Scientist: The target is an Immunity protein 63 domain-containing protein from Clostridia: MISFKQNEYNKILNEINKKLSTCGYTIDDLFFHHLHFDIKFTDPFGVYIAIEKQSYIVYYLNIHGVENKETFSTREELIFQIIWDGVVNYTLQTYKNNYRKAALDLLRKIDINYYNRIVSRKSLSL

The starting antibody Fv, numbered sequentially along each chain, is: VH: QVQLVQSGAEVAKPGTSVKLSCKASGYTFTDYFIQWVKQRPGQGLEWIGTILPQSFYRGYAQKFQGKATLTADKSSKTVYMHLSSLASEDSAVYYCARSDLLEDDSFDYWGQGTSVTVSS VL: DIVMTQSHLSMSTSLGDPVSITCKASQDIGNELAWYQQKPGQSPRRLIYSASNRAIGVPDRFTGSGAGTDFTFTISSVQAEDLAVYYCQQYNDGPTTFGGGTKLEIK

Here is the predicted structure of the unmutated complex.
């Protein structure tokens, strides 16, 4: 028997890994196995995806508990953020040089619309 | 306007700790690293570490591992640096600065600095 | 760690004269070098990034050149307000590191 939350977590995970499959990665690869579902906060370096009422929530932990919490109204926005967080985290820890180019190149291979969203955001920071 | 506003001067006893803050405004907080730099009186600039508020990424110079801990509060657009086990060599001005995740890793805007004095 | 060396701790010059400050990296850093100005009692200000790109609002008299291991920062005509300590910084690899600084003095 699969609960409503567990079914939804499975959908999120499957959708993310389908997008990553074009590059040969899983979401666990990008997060070094620190990405989890639901609220059993056992990993002090964990990023936790949870569903509460009508919202998708991401909890970021440190050794003192929940450091940050972000709420998303749609699965699509959650998935975008998780993929970008994973790409950035992976490339910063994997590449000594050119981590920026590596992150953008990887994102473009995963989803060209995500890549376009990231590069367009820069126009407002100038 | 891009601004980084740091917390006020600290006077602390040896063996205690302090928590410094750096509040950002005028830009998309999560698109930039916040860097921390130490400057002892009459001396040069020494990099402490970096935090990317978008993710859980933290990087530290080896000398400051265990000494400095960086955290961020996205809702208040504030980065904190906790300095532990204070000693006389920790007396310095501490700067926060930002660098662009997407363009260039140099430090384009700097805070005004926070003076920490460890009285012996 | 990449060591950044500014061989001169201080330099003296006259108003209106050119001055050049050098910075040497212990390994090839491409063009990933910035120059900062720190006036007494102030925080650093970025002048140059990517070795030769002038930051927004920085006067034309400030230029940067070099690549690899040898970098030069030049003020074409020194003004009174240019009295400061100048630092180079590499951000190519490992922990970012700064040069020791060069203090510019006016005779």
């Amino acid at each position: 028997m699969i609960s409503f939350k567990q079914n939804e977590y499975n959908k999120i995970l499957n959708e993310i890994n389908k997008k990553l499959s074009t590059c040969g990665y899983t979401i666990d690869d990008l997060f070094f196995h620190h990405l989890h579902f639901d609220i059993k906060f056992t990993d002090p370096f964990g990023v936790y995806i949870a569903i509460e009422k009508q919202s998708y929530i991401v909890y970021y932990l440190n050794i003192h508990g929940v450091e940050n919490k972000e709420t998303f109204s749609t699965r699509e926005e959650l998935i975008f953020q998780i993929i970008w967080d994973g790409v950035v985290n992976y490339t910063l820890q994997t590449y000594k040089n050119n981590y920026r180019k590596a992150a953008l190149d990887l994102l473009r291979k995963i989803d060209i619309n995500y890549y376009n969203r990231i590069v367009s955001r820069k126009s407002l920071s100038l | 306007q891009v601004q980084l506003v740091q917390s006020g001067a600290e006077v602390a006893k040896p063996g205690t700790s302090v928590k410094l803050s750096c509040k950002a405004s005028g830009y998309t907080f999560t698109d930039y690293f916040i860097q921390w730099v130490k400057q002892r009186p009459g001396q040069g600039l020494e990099w402490i570490g970096t935090i990317l508020p978008q993710s859980f990424y933290r990087g530290y110079a080896q000398k400051f591992q265990g000494k400095a801990t960086l955290t961020a509060d996205k809702s208040s657009k504030t980065v904190y640096m906790h300095l532990s086990s204070l000693a006389s060599e920790d007396s310095a001005v501490y700067y926060c600065a930002r660098s662009d995740l997407l363009e260039d890793d140099s430090f384009d805007y700097w805070g005004q600095g926070t003076s920490v004095t460890v009285s012996s | 760690d990449i060591v950044m060396t500014q061989s001169h701790l201080s330099m003296s010059t006259s108003l209106g004269d050119p001055v050049s400050i050098t910075c040497k990296a212990s390994q090839d850093i491409g063009n990933e070098l910035a120059w900062y100005q720190q006036k007494p009692g102030q925080s650093p200000r970025r002048l140059i990034y990517s070795a030769s790109n002038r930051a927004i609002g920085v006067p034309d008299r400030f230029t940067g050149s070099g690549a690899g291991t040898d970098f030069t920062f030049t003020i074409s005509s020194v003004q009174a307000e240019d009295l400061a300590v100048y630092y180079c910084q590499q951000y190519n690899d490992g922990p970012t590191t700064f040069g020791g600084g060069t203090k510019l003095e006016i005779k």

Colleague: All structures and binding effects here are predicted from computer models, not measured.

Scientist: Is the mutant with VH F56L, Y57K and D105N going to bind the target worse?

Colleague: Yes, it's predicted to. In the starting design, VH F56 rests against target F31, V47 and N89, and VH Y57 against target L92. VH D105 engages target Y99 and forms a salt bridge with target R100. The edits remove aromatic rings from CDR-H2 and a charge from CDR-H3. Any could matter, but the mutant's placement is too uncertain to tell.

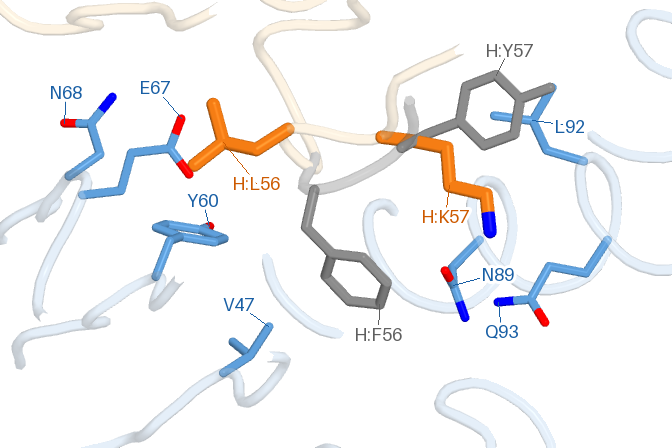
VH F56L and Y57K near target V47, N89 and L92, with old side chains gray, new ones orange and target residues blue. Here and below, any dashes link polar atoms that lie close in one sampled model; a bond that most other predictions lack is treated as absent in the text.

Scientist: I'm tempted to drop VH D31N with D105L from the panel. Would that mean missing a better binder?

Colleague: No, drop it; predicted binding declines. VH D31 in CDR-H1 pairs with target R121, as VH D105 does with target R100. Neutral replacements can't form those salt bridges, a plausible cost, though the new contacts can't be modelled reliably.

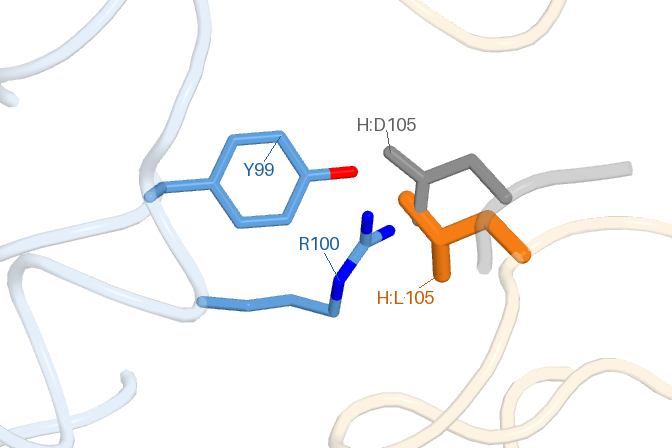
VH D105L beside target Y99 and R100.

Scientist: I'm thinking about VH T30M with F56M. Worth it?

Colleague: Probably, yes. A gain in binding is predicted. VH 30 only shifts from brushing target R121 to brushing target E70. VH M56 leaves the phenylalanine's partners for target Y60 and E67, and framework VH K74 gains packing and a hydrogen bond with that same Y60. Flexible methionine may suit this strand surface, though neither edit appears alone. This becomes the working design.

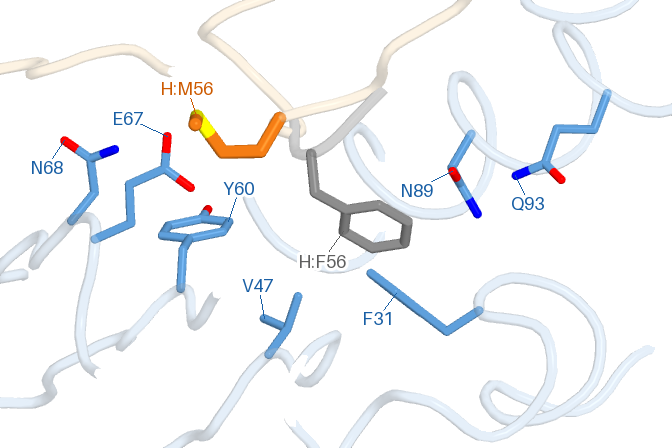
VH F56M among target F31, V47, Y60, E67 and N89.

Scientist: Would the VH D31E, E103G and D105N mutant bind better or worse than the working design?

Colleague: Far worse, by prediction, and with no dependable pose. VH E103 lies against target K122 and makes a backbone hydrogen bond with target R100. Glycine removes that side chain and may loosen the loop, while VH N105 gives up the charge facing target R100. VH E31 stays acidic but has a longer reach.

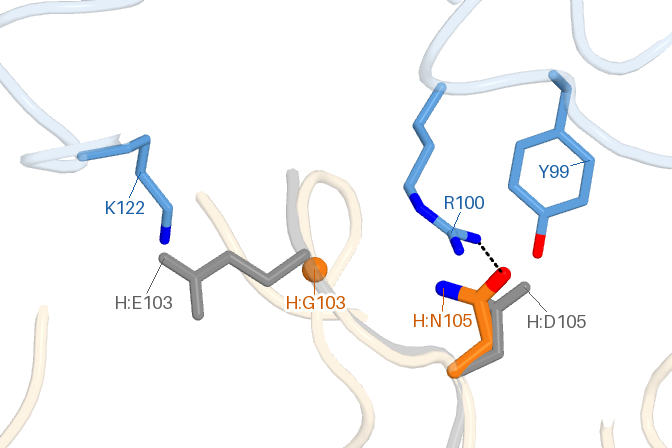
VH D105N and E103G near target Y99, R100 and K122.

Scientist: Does combining VH D100G, VH L101D and VL D93Q undermine what the working design does well?

Colleague: Yes, predicted binding falls steeply. VH D100 has a salt bridge with target K122, VH L101 sits against target V88, and both make backbone hydrogen bonds with target R100. VL D93 only grazes target K96 and N97. The mutant's pose is unresolved, but losing a charge pair and putting an acid beside valine both look unfavorable.

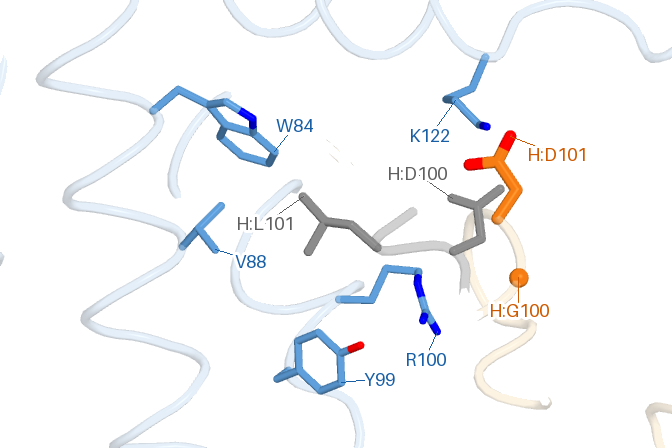
VH L101D and D100G, laid onto the earlier design's pose, near target V88, R100 and K122.

Scientist: If we make VH L101I alone, do we lose affinity?

Colleague: Yes, predicted affinity drops sharply, and the complex can't be placed with confidence. Isoleucine is about as hydrophobic as leucine but branches closer to the backbone. I infer that shape matters here, where the loop meets target V88 and R100.

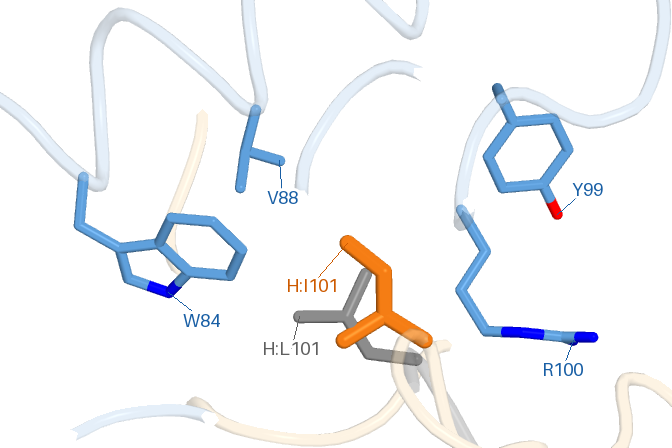
VH L101I near target W84, V88, Y99 and R100.

Scientist: Is the VH Y32K and D100E mutant going to bind worse?

Colleague: Yes, worse in the prediction. VH Y32 only skims target K122, while VH D100 forms a salt bridge with it. Lysine brings a like charge nearby, and glutamate's extra length may misplace the acid. Without a trustworthy pose, both remain guesses.

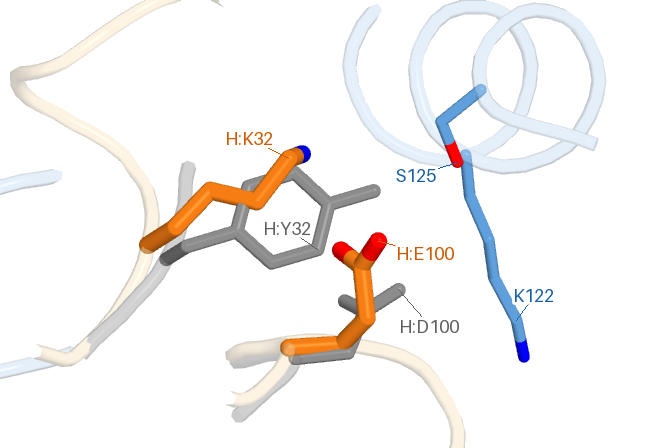
VH D100E and Y32K near target K122 and S125.

Scientist: Suppose I drop VH S55L, Y57F and L102Y from the panel. Would I miss a better binder?

Colleague: No, a large decline is predicted. VH S55 lightly meets target Y60 and D85, VH Y57 lies against target L92 and Q93, and VH L102 nestles against target W84 and I118. Extra bulk at VH 55 or 102 could crowd the site, and VH 57 loses its hydroxyl, but no clear pose emerges to separate these effects.

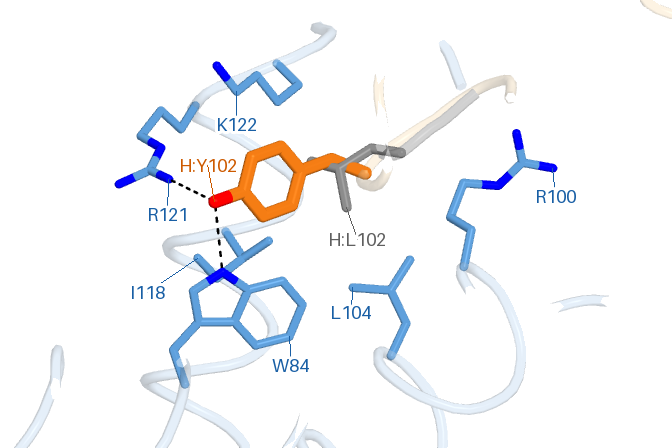
VH L102Y near target W84, R100 and I118.

Scientist: How about VH M30F, D31R and L101R? Worth it?

Colleague: Probably not; binding is predicted to fall heavily. VH M30 hardly reaches target E70. But VH D31R reverses the charge facing target R121, and VH L101R replaces the leucine beside target V88 with a cation near target R100. Repulsion is plausible, although the mutant's arrangement is uncertain.

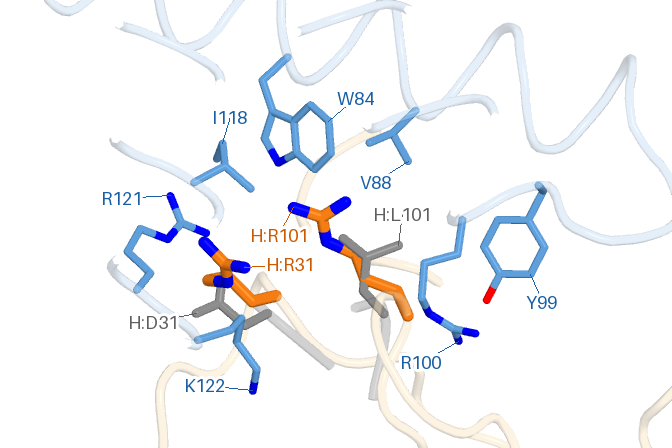
VH L101R and D31R, laid onto the earlier design's pose, near target V88, R100 and R121.

Scientist: Would VH L52R, L101F and L102K bind better or worse than the working design?

Colleague: Much worse, as modelled, with no settled pose. VH L52 is on the fringe of target V88 and L92, and the CDR-H3 leucines cover target V88, W84 and I118. Two positive charges and a rigid ring probably fit that hydrophobic surface poorly.

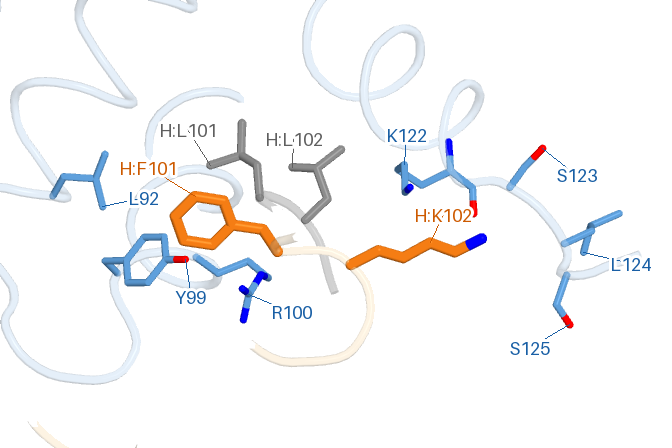
VH L101F and L102K, laid onto the earlier design's pose, near target Y99, R100 and K122.

Scientist: Does VL G94K undermine what the working design already does well?

Colleague: No, it builds on it, with a large predicted gain. This CDR-L3 glycine has no consistent contact. Lysine hydrogen-bonds to the backbone of target L92 and Y95, and its own backbone bonds to that of target K96. Neighboring VL D93 now engages target K96 and N97. VH L101 and L102 lose their packing with target V88 and W84, respectively, but the new light-chain anchor apparently outweighs that. Lysine's long, amine-tipped chain suits reaching backbone carbonyls. This is now the working design.

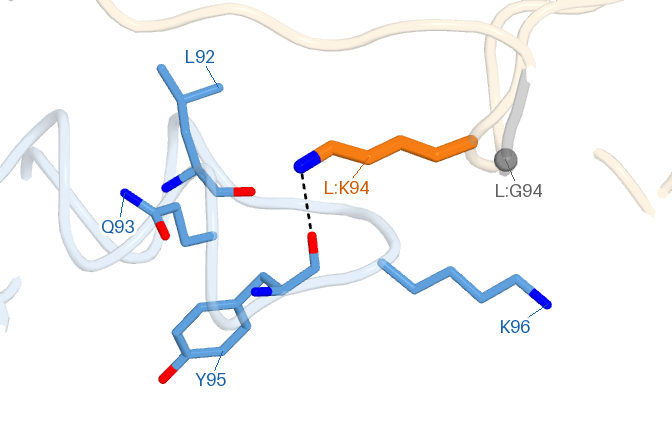
VL G94K beside target L92, Q93, Y95 and K96.

Scientist: If we make VH E103W and VL D93G, do we lose affinity?

Colleague: Yes, a great deal, the models suggest. VH W103 still meets target K122 but loses the backbone hydrogen bond with target R100. VL G93 gives up the aspartate's hold on target K96 and N97. Elsewhere, VH M56 moves from target Y60 and E67 to H34 and N89, and VH F33 leaves target Y99. Removing acids beside target lysines may unsettle the whole fit.

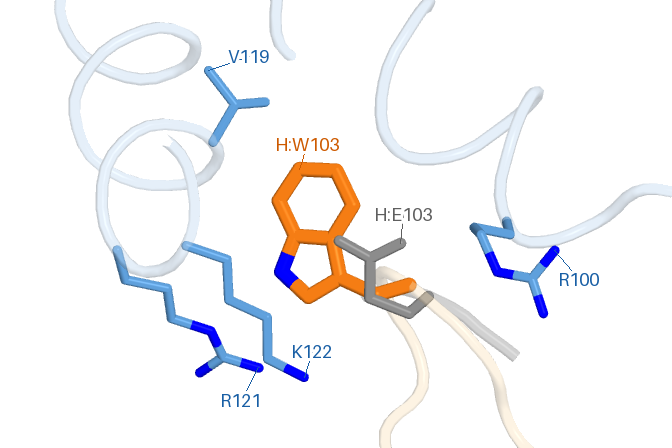
VH E103W near target R100, R121 and K122.

Scientist: Is the mutant with VH M30T, S55G and R58K going to bind worse?

Colleague: No, it's predicted to bind better. Restoring VH T30 removes a marginal contact with target E70. VH G55 only grazes target Y60 and D85, where serine now presses against D85, and VH K58 keeps arginine's salt bridge with target E67. These contacts don't explain the gain, though glycine might ease the CDR-H2 turn. All three edits enter the working design.

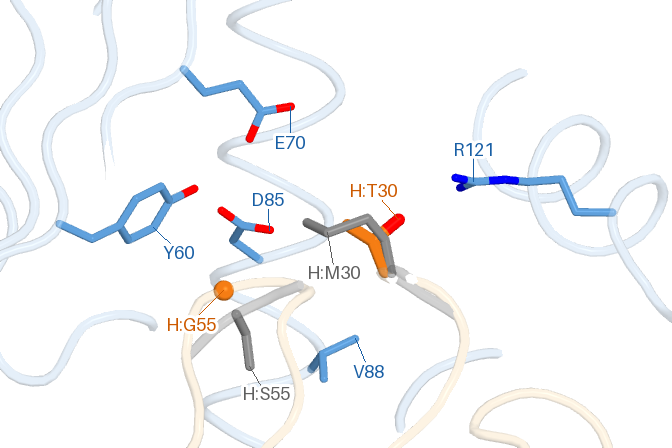
VH S55G and M30T near target Y60, E70, D85 and R121.

Scientist: I'm tempted to leave out VH Y57F, L101W and L102G. Would that mean missing a better binder?

Colleague: No, leave it out; predicted binding is far weaker. VH W101 spreads across target W84, V88, Y99, R100, A103 and L124. But VH G102 abandons the leucine's current partners, target I118, R121 and K122, and VH F57 keeps target L92 while losing Q93. VH D100 swaps its backbone hydrogen bond with target R100 for a salt bridge. The tryptophan's broad contact seems unable to offset the rearrangement.

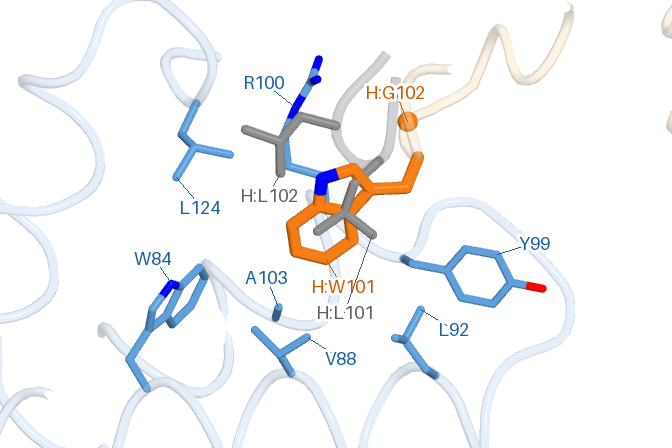
VH L101W and L102G, with the old binder laid onto the new pose, near target W84, V88, Y99 and R100.

Scientist: I'm considering VH G55L, Y57W and L102W. Worth it?

Colleague: Probably not; a steep fall in binding is predicted. VH L55 gains packing with target D85, V88 and N89, while VH W57 retains only target L92. VH W102 reaches target R100 and L104 and keeps I118 and K122. Yet VH D105 loses target Y99, and VH E103 loses target K122. The added bulk may displace established contacts.

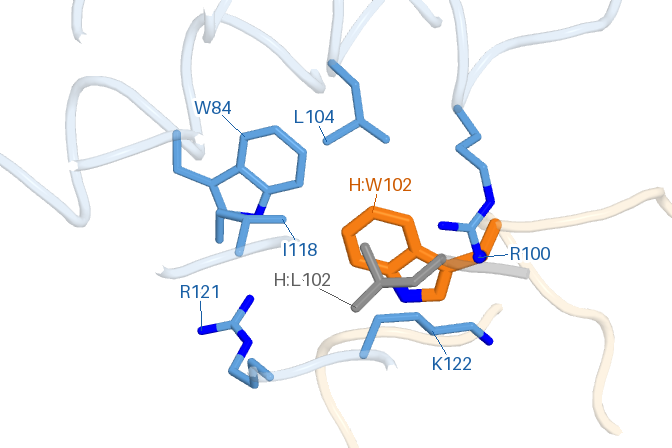
VH L102W among target R100, L104, I118 and K122.

Scientist: Would VH L102P alone bind better or worse than the working design?

Colleague: Far worse, according to the prediction, which yields no reliable pose. Proline restricts the backbone and lacks leucine's reach toward target I118, R121 and K122. Both loop shape and packing probably suffer.

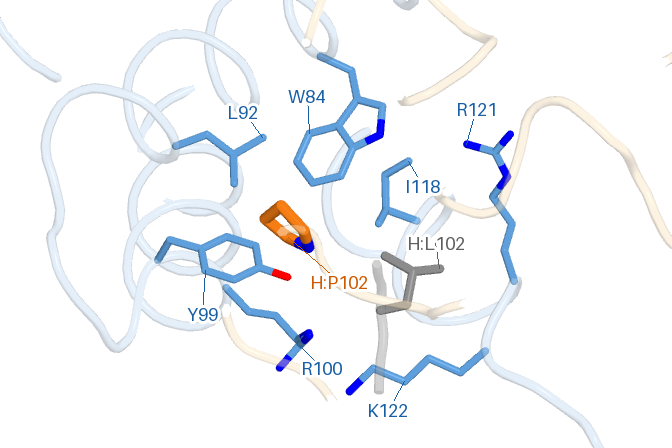
VH L102P, laid onto the earlier design's pose, near target I118, R121 and K122.

Scientist: Do VH K58T, VH L101W and VL N92Q together undermine the working design?

Colleague: Yes, predicted binding is much weaker. VH T58 loses the salt bridge with target E67, while VL Q92, like asparagine, just brushes target K96 and N97. VH W101 again covers target W84, V88, Y99, R100 and A103, but backbone hydrogen bonds from VH 100 and 101 to target R100 disappear. The lost charge pair and the altered loop could both contribute.

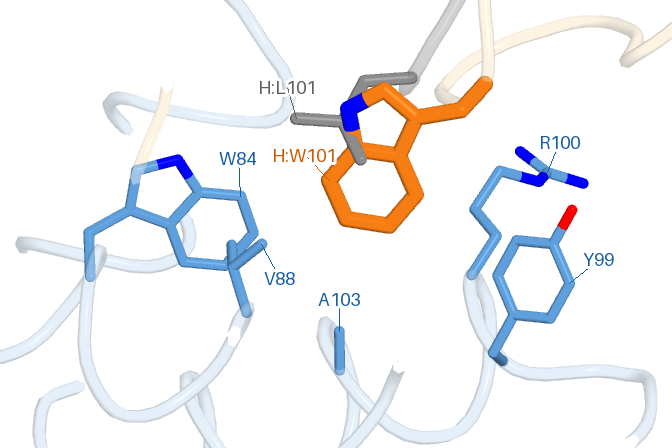
VH L101W among target W84, V88, Y99, R100 and A103.

Scientist: Which design comes out best overall?

Colleague: The one carrying VH S55G, F56M and R58K with VL G94K. It has a confidently modelled interface and is predicted to bind far better than the start: VH: QVQLVQSGAEVAKPGTSVKLSCKASGYTFTDYFIQWVKQRPGQGLEWIGTILPQGMYKGYAQKFQGKATLTADKSSKTVYMHLSSLASEDSAVYYCARSDLLEDDSFDYWGQGTSVTVSS VL: DIVMTQSHLSMSTSLGDPVSITCKASQDIGNELAWYQQKPGQSPRRLIYSASNRAIGVPDRFTGSGAGTDFTFTISSVQAEDLAVYYCQQYNDKPTTFGGGTKLEIK

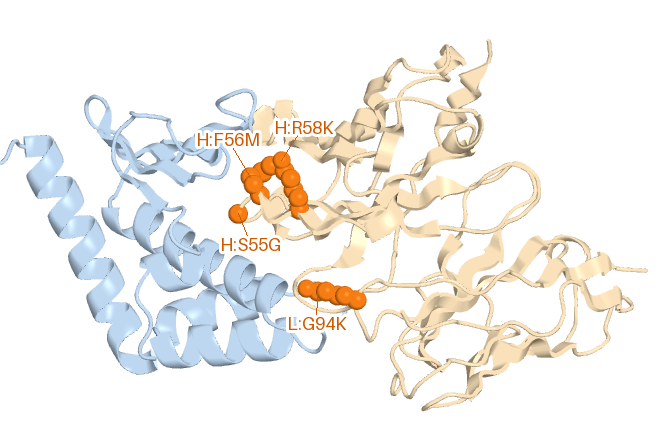
The final complex, with the target pale blue, the binder pale orange and side chains that differ from the start as orange spheres.

Scientist: So what does this target want from a binder?

Colleague: The predictions favor acids facing its basic residues: VH D31 at target R121, VH D105 at R100, VH E103 near K122 and VL D93 at K96. They favor lysines at VH 58 and framework VH 74 for target E67 and E70. The clearest single gain is lysine at VL 94, reaching the target backbone at L92 and Y95.

They also favor aromatic VH F33 and Y57 against target L92, polar VH Q54 at target D85, and a small VH G55 beside flexible M56, though the evidence for those last two comes from combined edits. In CDR-H3, keep VH D100 and L101, with their backbone hydrogen bonds to target R100, and VH L102 against target I118. Avoid removing paired charges or reshaping either leucine: every mutant that replaces one is predicted to bind far worse, even when a larger side chain touches more of the target.